# Nanobody mutations against a DUF6602 domain-containing protein

The nanobody covered a mostly loop-built surface of its target, a DUF6602 domain-containing protein. Exposed methionine and leucine side chains lay there among acidic residues, with lysines nearby. All structures here were modeled, and every binding outcome is a prediction from those models rather than a measurement.

Target sequence: MDSIFNLEEFHKSITGELVSARNRVRNLIGNKNWGEEGRYKEAILRNLIKRFISPRYIVGTGFIVKNVNGKIRCTTQIDILIFDSNYPILFSEGDFYIVTPNSVKAVIEVKTRLRSGDLTEVVEKINEIGSFLEETRMLGKYDPFIGIFSYEGHHSIPSLESNIKDRIINGIKNQCYIDCITLNKDIFIKYPSLEDKFQVYHAKDFSFSFFISNLIKKVMDEPMGDESPTWFPKDKGNTKLFDIDVDI

Starting nanobody: QVQLQESGGGLVQPGGSLTLSCAASGYGFKIYKSGWFRQAPGKENEGVAAIRSNSGATTYADSVKGRFTISRDNAKDTVYLRMNSLKPEDTAIYYCASLVFFPGSDDPDLYWGQGTQVTVSS

Here is the predicted structure of the unmutated complex.
């Protein structure tokens, strides 16, 4: 029998790292200054992501711009922007970048606490960035990853569907471009490419790990081979709670 | 294997109309997205229109918005490009392209048609 390692504990440790880093800040400054904790929430996640992807891809923050008939259009500010370093960069200073759509591999909105009342606005914001990218890339083989990552949010399973269903749907205009949403460490939401529905999972400490796994798969252009599902599982089918159909 | 076959190209006067068709044939595939691209003489290949198979969501190049319409018939694995109010600058070879999934694969493959000539000339 070959050596046994604990893949389940490996993935839970990813969630544990994110929670522990966020909690270290809270243990020093409490809950009074969400703005300062907010500065660290993005950096913690960016640094973790950098550990799992090729250095070919740059992880930062900033804007995506394009030229449409002589006029510059740009996105809102992007919390986590991942792009291919083989493309020209329009501006860079520290972790701040301005890039064009063809370089973009991922766009992530990061929240410390995503309140249900804000869910529609956050979904709309990030989905509009997805639309902005689609307009330029028309038939890209690998669409960019579009995600919402929240450290905390709605956690009551019995009221989950009634609390989030319409709020998510109301944020979608014409087409859903969002790949994954975490509401907290336990609730993971996925929108598979070939289906017009969100799949909601009670992932029980795997939410962040599944988010990272789906991100890695989509950022890396090449097939990860036969071992990719083993090392980077994208969900746990038997933890599915319900679907949210997105009729357009 | 999937094969894409365009049809419907030809010569038309300015202001005229044409409809291009692209039929996909093969076994065991599912189309994720389809689109039309064109290449005019001396120019690079440019995207014209695209459509998602499940939702029917469409995207158009600015140069063709309001004049061209992409549509699909999923039962026939066929995508159409209705071109109205044609201009001489629409003269190009038009290529159909589709992103396709096969059973057991989670990565789509991109297939191209052979192209069909559209000429807009008085």

Residues are numbered sequentially along each chain, not by an antibody scheme. At the start, the binder's CDR1 and CDR2 loops met the target's Glu134, Asp143, Met138, Leu139, Gln175 and Leu194, while CDR3 reached out to target Lys217 and Lys234. Each step mutated the best design so far and was compared with it.

## Step 1: K33L and N54K

K33L in CDR1 and N54K in CDR2 were together predicted to destabilize the complex, and neither was kept. Binder Lys33 had formed salt bridges with target Glu134 and Asp143 while resting on Leu139, and binder Asn54 had hydrogen-bonded to the backbone of target Leu194. The variant could not be placed reliably, so its contacts were unknown. Leucine cannot pair with acidic groups, a plausible cost, although the lysine at 54 may also have contributed.

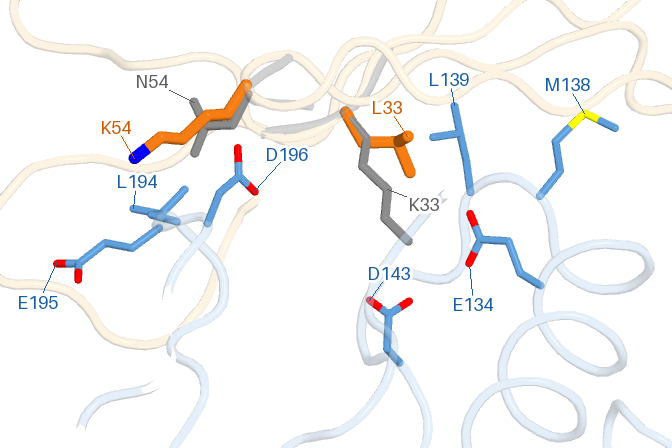
K33L and N54K laid onto the earlier pose near target Glu134, Asp143 and Leu194, with old side chains gray, new ones orange and target residues blue. In every panel, a dashed line is a polar contact in that particular model; only those that persist from model to model count as bonds in the text.

## Step 2: D107I

With D107I in CDR3, predicted affinity was higher, and the mutation was carried forward. Binder Asp107 had lain against target Tyr142 and formed a salt bridge with Lys217. Isoleucine gave up the bridge, kept the tyrosine contact and reached target Pro223, while binder Asp106 settled against target Lys234. In this background, nonpolar contact with the two rings apparently outweighed the charge pair.

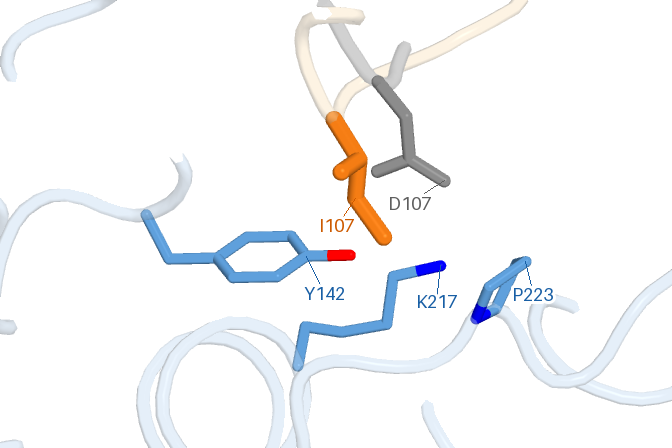
D107I beside target Tyr142, Lys217 and Pro223.

## Step 3: Y32R and K33R

Predicted affinity fell sharply with Y32R and K33R in CDR1, so both were dropped. Binder Tyr32 had hydrogen-bonded to target Asp143 and leaned on Ser193 and Leu194, next to the salt bridges of binder Lys33. No dependable pose emerged for the variant. Arginine preserved the charge at 33 and added one at 32, suggesting that positive charge alone was not enough for this acidic patch and that shape mattered too.

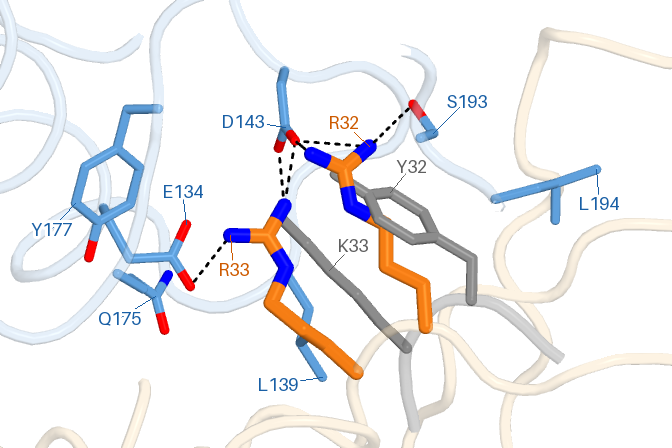
Y32R and K33R near target Glu134, Asp143, Ser193 and Leu194.

## Step 4: S34M, N54P and L110A

S34M in CDR1, N54P in CDR2 and L110A in CDR3 were predicted to stabilize the complex, and all three entered the best design so far. Binder Pro54 replaced asparagine's hydrogen bond with packing along target Leu194, Glu195 and Asp196, and the backbone of binder Ser55 gained a hydrogen bond to Asp196. Proline restricts the backbone and may have held the loop in a suitable shape.

Binder Met34, like the serine before it, only grazed target Leu139. Binder Leu110 had also brushed Leu139, whereas Ala110 sat against target Lys141, from which binder Leu99 drew back. No single mutation could be credited with the gain.

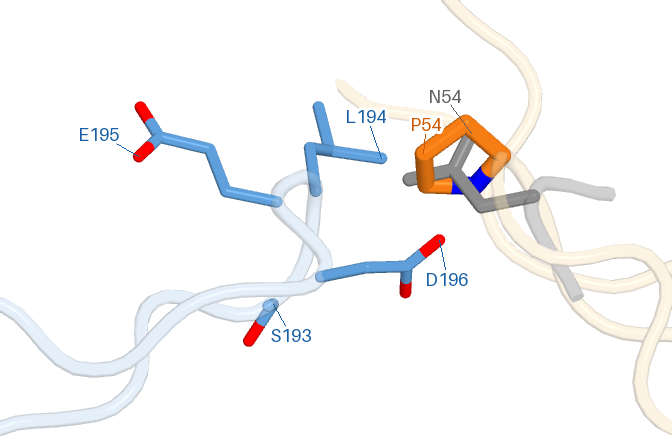
N54P beside target Leu194, Glu195 and Asp196.

## Step 5: T59I and F101S

T59I in CDR2 with F101S in CDR3 gave much lower predicted affinity and was set aside. Binder Thr59 had touched target Glu134 and Met138 and hydrogen-bonded to Gln175, while binder Phe101 had covered target Ser193 and Leu194. The variant's position on the target was uncertain. Isoleucine lacks threonine's hydroxyl and serine lacks phenylalanine's broad nonpolar face, so either loss could have mattered.

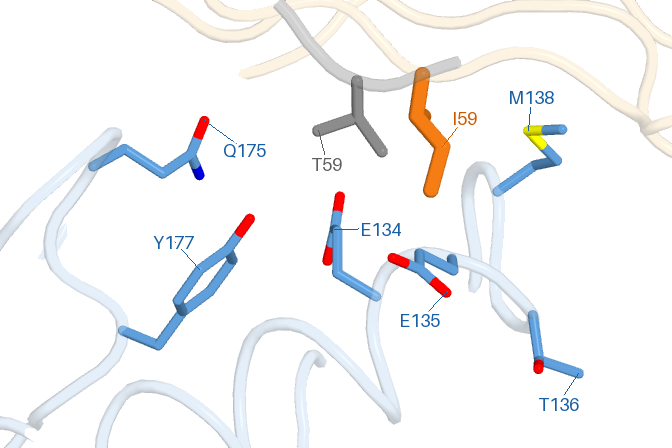
T59I near target Glu134, Met138 and Gln175.

## Step 6: S53T and S55F

The CDR2 pair S53T and S55F was predicted to destabilize the complex severely and was discarded. Binder Ser53 had only skimmed target Ser193 and Leu194, and binder Ser55 had bonded to target Asp196 through its backbone. Modeling gave no trustworthy arrangement for the variant. A large, wholly nonpolar ring may have suited this polar spot poorly, but its effect was not separated from that of the threonine.

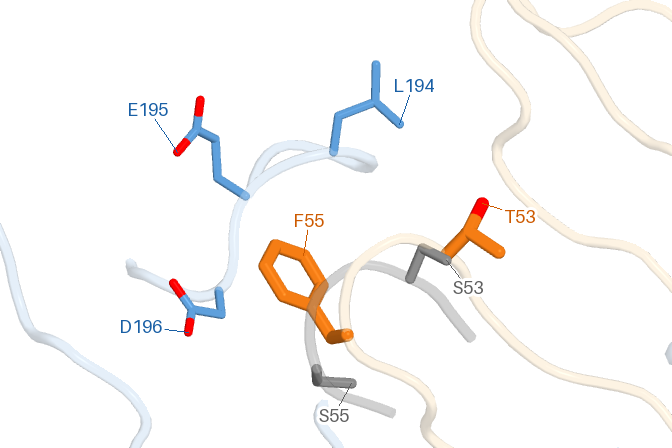
S53T and S55F near target Leu194, Glu195 and Asp196.

## Step 7: R52G and P108K

After R52G in CDR2 and P108K in CDR3, predicted affinity was far lower, and the best design so far was unchanged. Binder Arg52 had lain along target Gln175 and hydrogen-bonded to it, while binder Pro108 had lightly touched target Lys141. The new complex was too uncertain to read. Glycine removed the arginine side chain entirely, and the lysine may have loosened CDR3 or been repelled by Lys141.

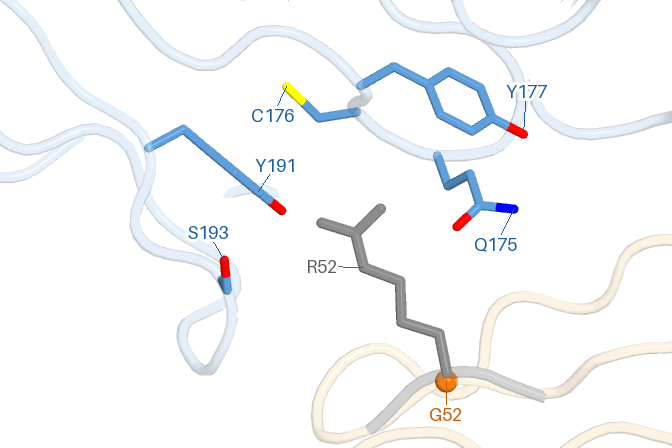
R52G laid onto the earlier pose near target Gln175, Tyr177 and Tyr191.

## Step 8: M34I and S55H

M34I in CDR1 and S55H in CDR2 left predicted affinity about the same and were not adopted. Binder Ile34 stayed at the fringe of target Leu139. Binder His55 lost serine's backbone bond to target Asp196, but hydrogen-bonded to Tyr191 and touched Gln175, Asp196, Val246 and Ile248. Binder Arg52 traded its hydrogen bond to target Gln175 for a salt bridge with Asp143. Position 55 evidently had room for a polar ring, yet the wider contact brought no net predicted gain.

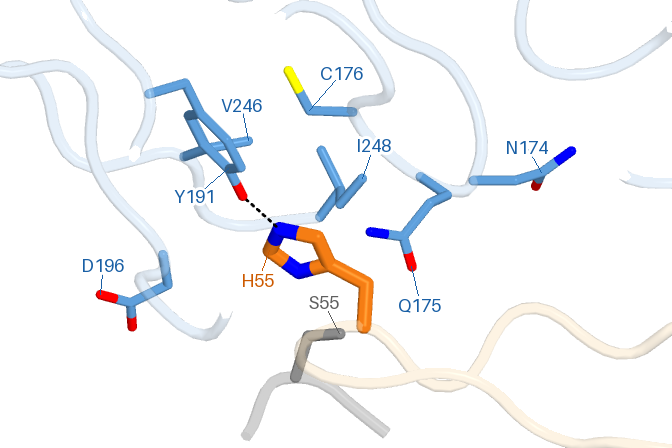
S55H among target Gln175, Tyr191, Asp196, Val246 and Ile248.

## Step 9: K30R and L99V

Predicted affinity rose greatly with K30R in CDR1 and L99V in CDR3, and both were carried forward. Binder Lys30 had simply rested on target Leu194; arginine kept that contact and added a hydrogen bond to its backbone, a task well suited to a guanidinium group. Binder Leu99 had only skirted target Leu139, Gly140 and Lys141, whereas the shorter valine fitted against Lys141.

Nearby, binder Lys33 exchanged its salt bridge with target Glu134 for a hydrogen bond to the Gly140 backbone. Binder Arg52 paired with target Asp143, and binder Ser55 left target Asp196 and replaced Arg52 as a hydrogen-bond partner of Gln175. The benefit may have come from either mutation or from this wider resettling.

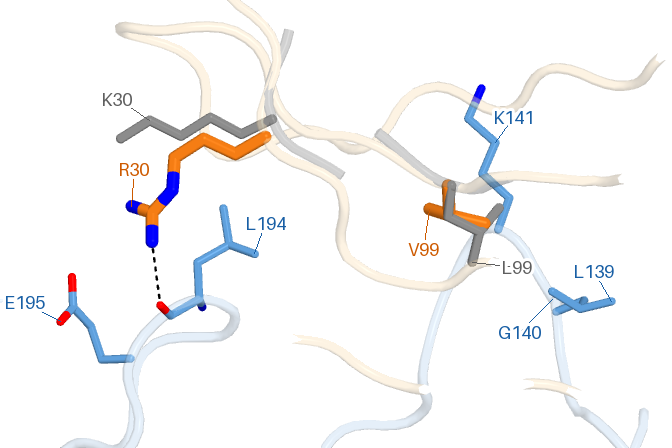
K30R and L99V beside target Leu194, Leu139, Gly140 and Lys141.

## Step 10: A57G

A57G in CDR2 made little difference to predicted affinity, and alanine stayed. Its methyl group had met target Gln175, while glycine made only faint contact with Asn174 and Gln175. The backbone of binder Thr58 gained a hydrogen bond to target Asn174, and target Glu135 gained a salt bridge with binder Lys65 but came close to the like-charged binder Asp62. These shifts may have roughly cancelled.

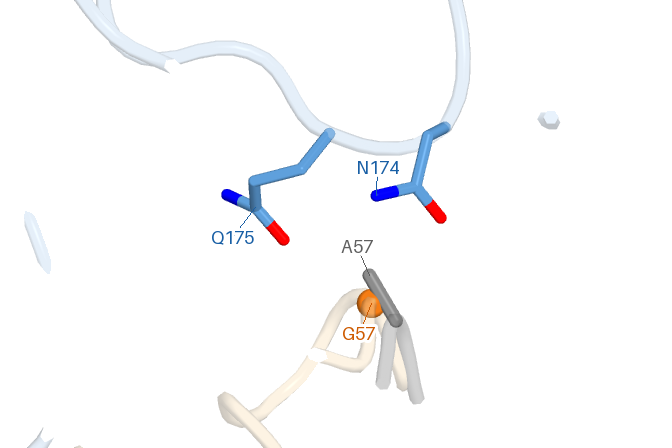
A57G beside target Asn174 and Gln175.

## Step 11: P54H

On its own, P54H in CDR2 was predicted to destabilize the complex strongly, so proline was retained. Histidine touched the same target residues, Leu194, Glu195 and Asp196, so local contacts did not explain the drop. Farther away, binder Lys33 lost its contacts with target Leu139 and Gly140, and binder Tyr32 stopped packing against target Asp143. A new salt bridge between binder Asp109 and target Lys141 did not compensate. Proline's compact, rigid ring may have helped seat CDR1 as well as its own loop.

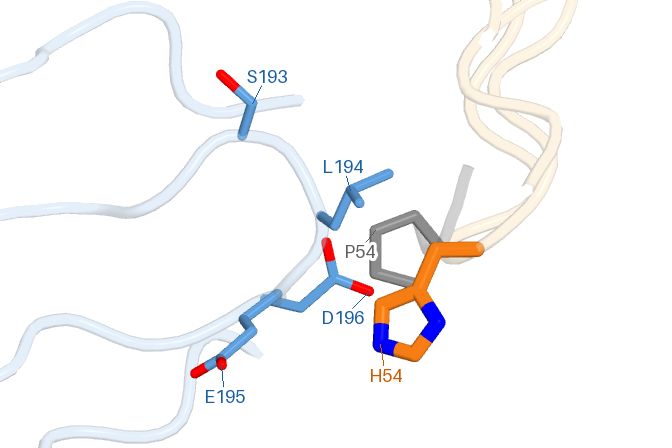
P54H beside target Leu194, Glu195 and Asp196.

## Step 12: M34L and A110W

Combining M34L in CDR1 with A110W in CDR3 lowered predicted affinity steeply, and neither was kept. Binder Met34 had been marginal to target Leu139, while binder Ala110 had sat against target Lys141. The variant had no well-defined pose. Crowding by the much larger tryptophan seemed the likelier cause, though it was not tested alone.

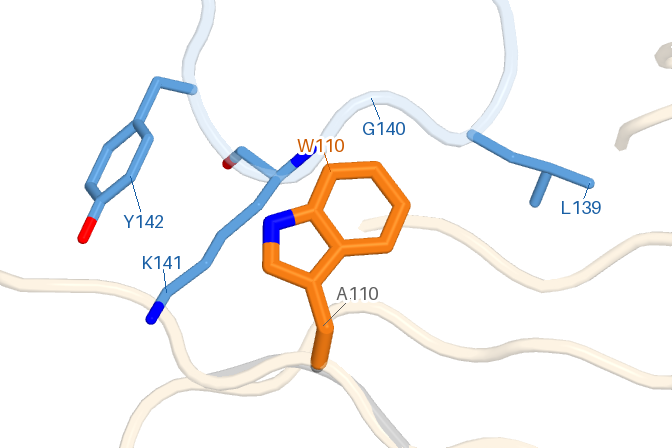
A110W laid onto the earlier pose near target Leu139, Gly140, Lys141 and Tyr142.

## Step 13: T59S and D106N

Predicted affinity was lower with T59S in CDR2 and D106N in CDR3, and the pair was dropped. Without threonine's methyl group, binder Ser59 scarcely reached target Glu134 and Met138. Binder Asp106 had formed salt bridges with target Lys217 and Lys234, whereas neutral asparagine merely touched Lys217. Binder Phe101 also slipped off target Ser193. The lost packing and the lost charge were both plausible costs.

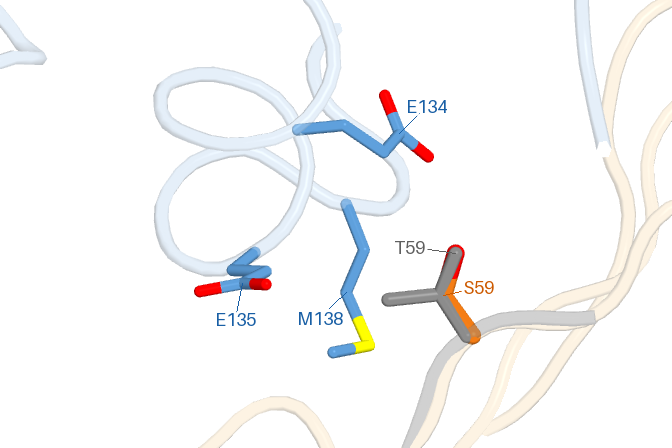
T59S beside target Glu134, Glu135 and Met138.

## Step 14: S53V and I107D

S53V in CDR2 and I107D in CDR3 were predicted to stabilize the complex, and both were kept. Binder Ile107, by now touching only target Pro223, reverted to aspartate and regained the salt bridge with Lys217. Binder Val53 made no lasting target contact, where serine had skimmed Ser193 and Leu194, and binder Pro54 moved off target Asp196. Since isoleucine had been favored in step 2, the preference at 107 may have shifted with the background, or valine may have supplied the gain indirectly.

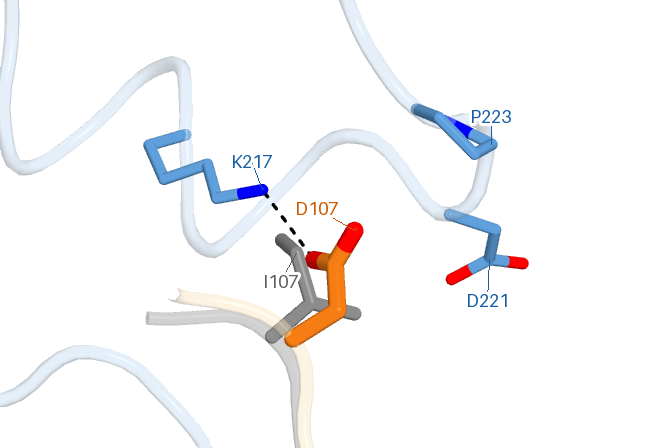
I107D near target Lys217, Asp221 and Pro223.

## The final design

The design from step 14 was the best overall, with a confidently modeled interface and much higher predicted affinity than the start. It carried K30R, S34M, S53V, N54P, L99V and L110A.

Final nanobody: QVQLQESGGGLVQPGGSLTLSCAASGYGFRIYKMGWFRQAPGKENEGVAAIRVPSGATTYADSVKGRFTISRDNAKDTVYLRMNSLKPEDTAIYYCASVVFFPGSDDPDAYWGQGTQVTVSS

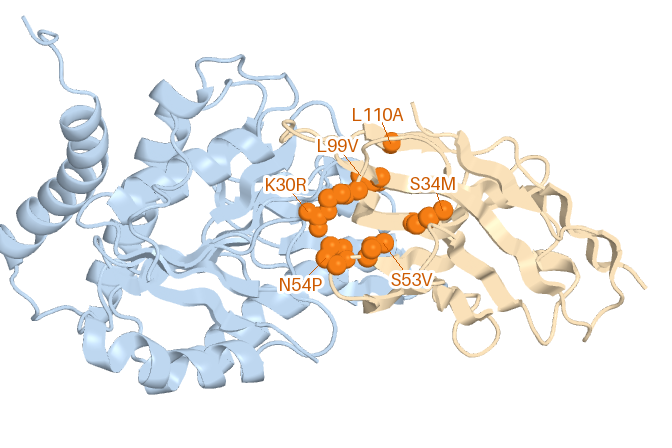
The whole final complex, with the target pale blue, the binder pale orange and side chains that differ from the start as orange spheres.

## What this target wants from a binder

At the acidic patch, the predictions favor binder Tyr32, Lys33 and Arg52 around target Asp143, with Arg52 also pairing with Glu134. Beside it, target Met138 and Leu139 are met by compact side chains, binder Ala50 and Thr59. Around target Leu194, the models favor a backbone hydrogen-bond donor in binder Arg30, aromatic cover from Tyr32 and Phe101, and proline at 54, the preference best supported by a lone mutation.

In CDR3, the predictions favor small nonpolar residues, Val99 and Ala110, against target Lys141, and aspartates at 106 and 107 facing target Lys234 and Lys217, though isoleucine also served at 107. Binder positions 34, 55 and 57 tolerated some variation.

The predictions argue against histidine at 54. Less certainly, because these changes came in pairs, they disfavor replacing Tyr32, Lys33, Arg52, Thr59 or Phe101, neutralizing Asp106, or placing phenylalanine at 55, lysine at 108 or tryptophan at 110.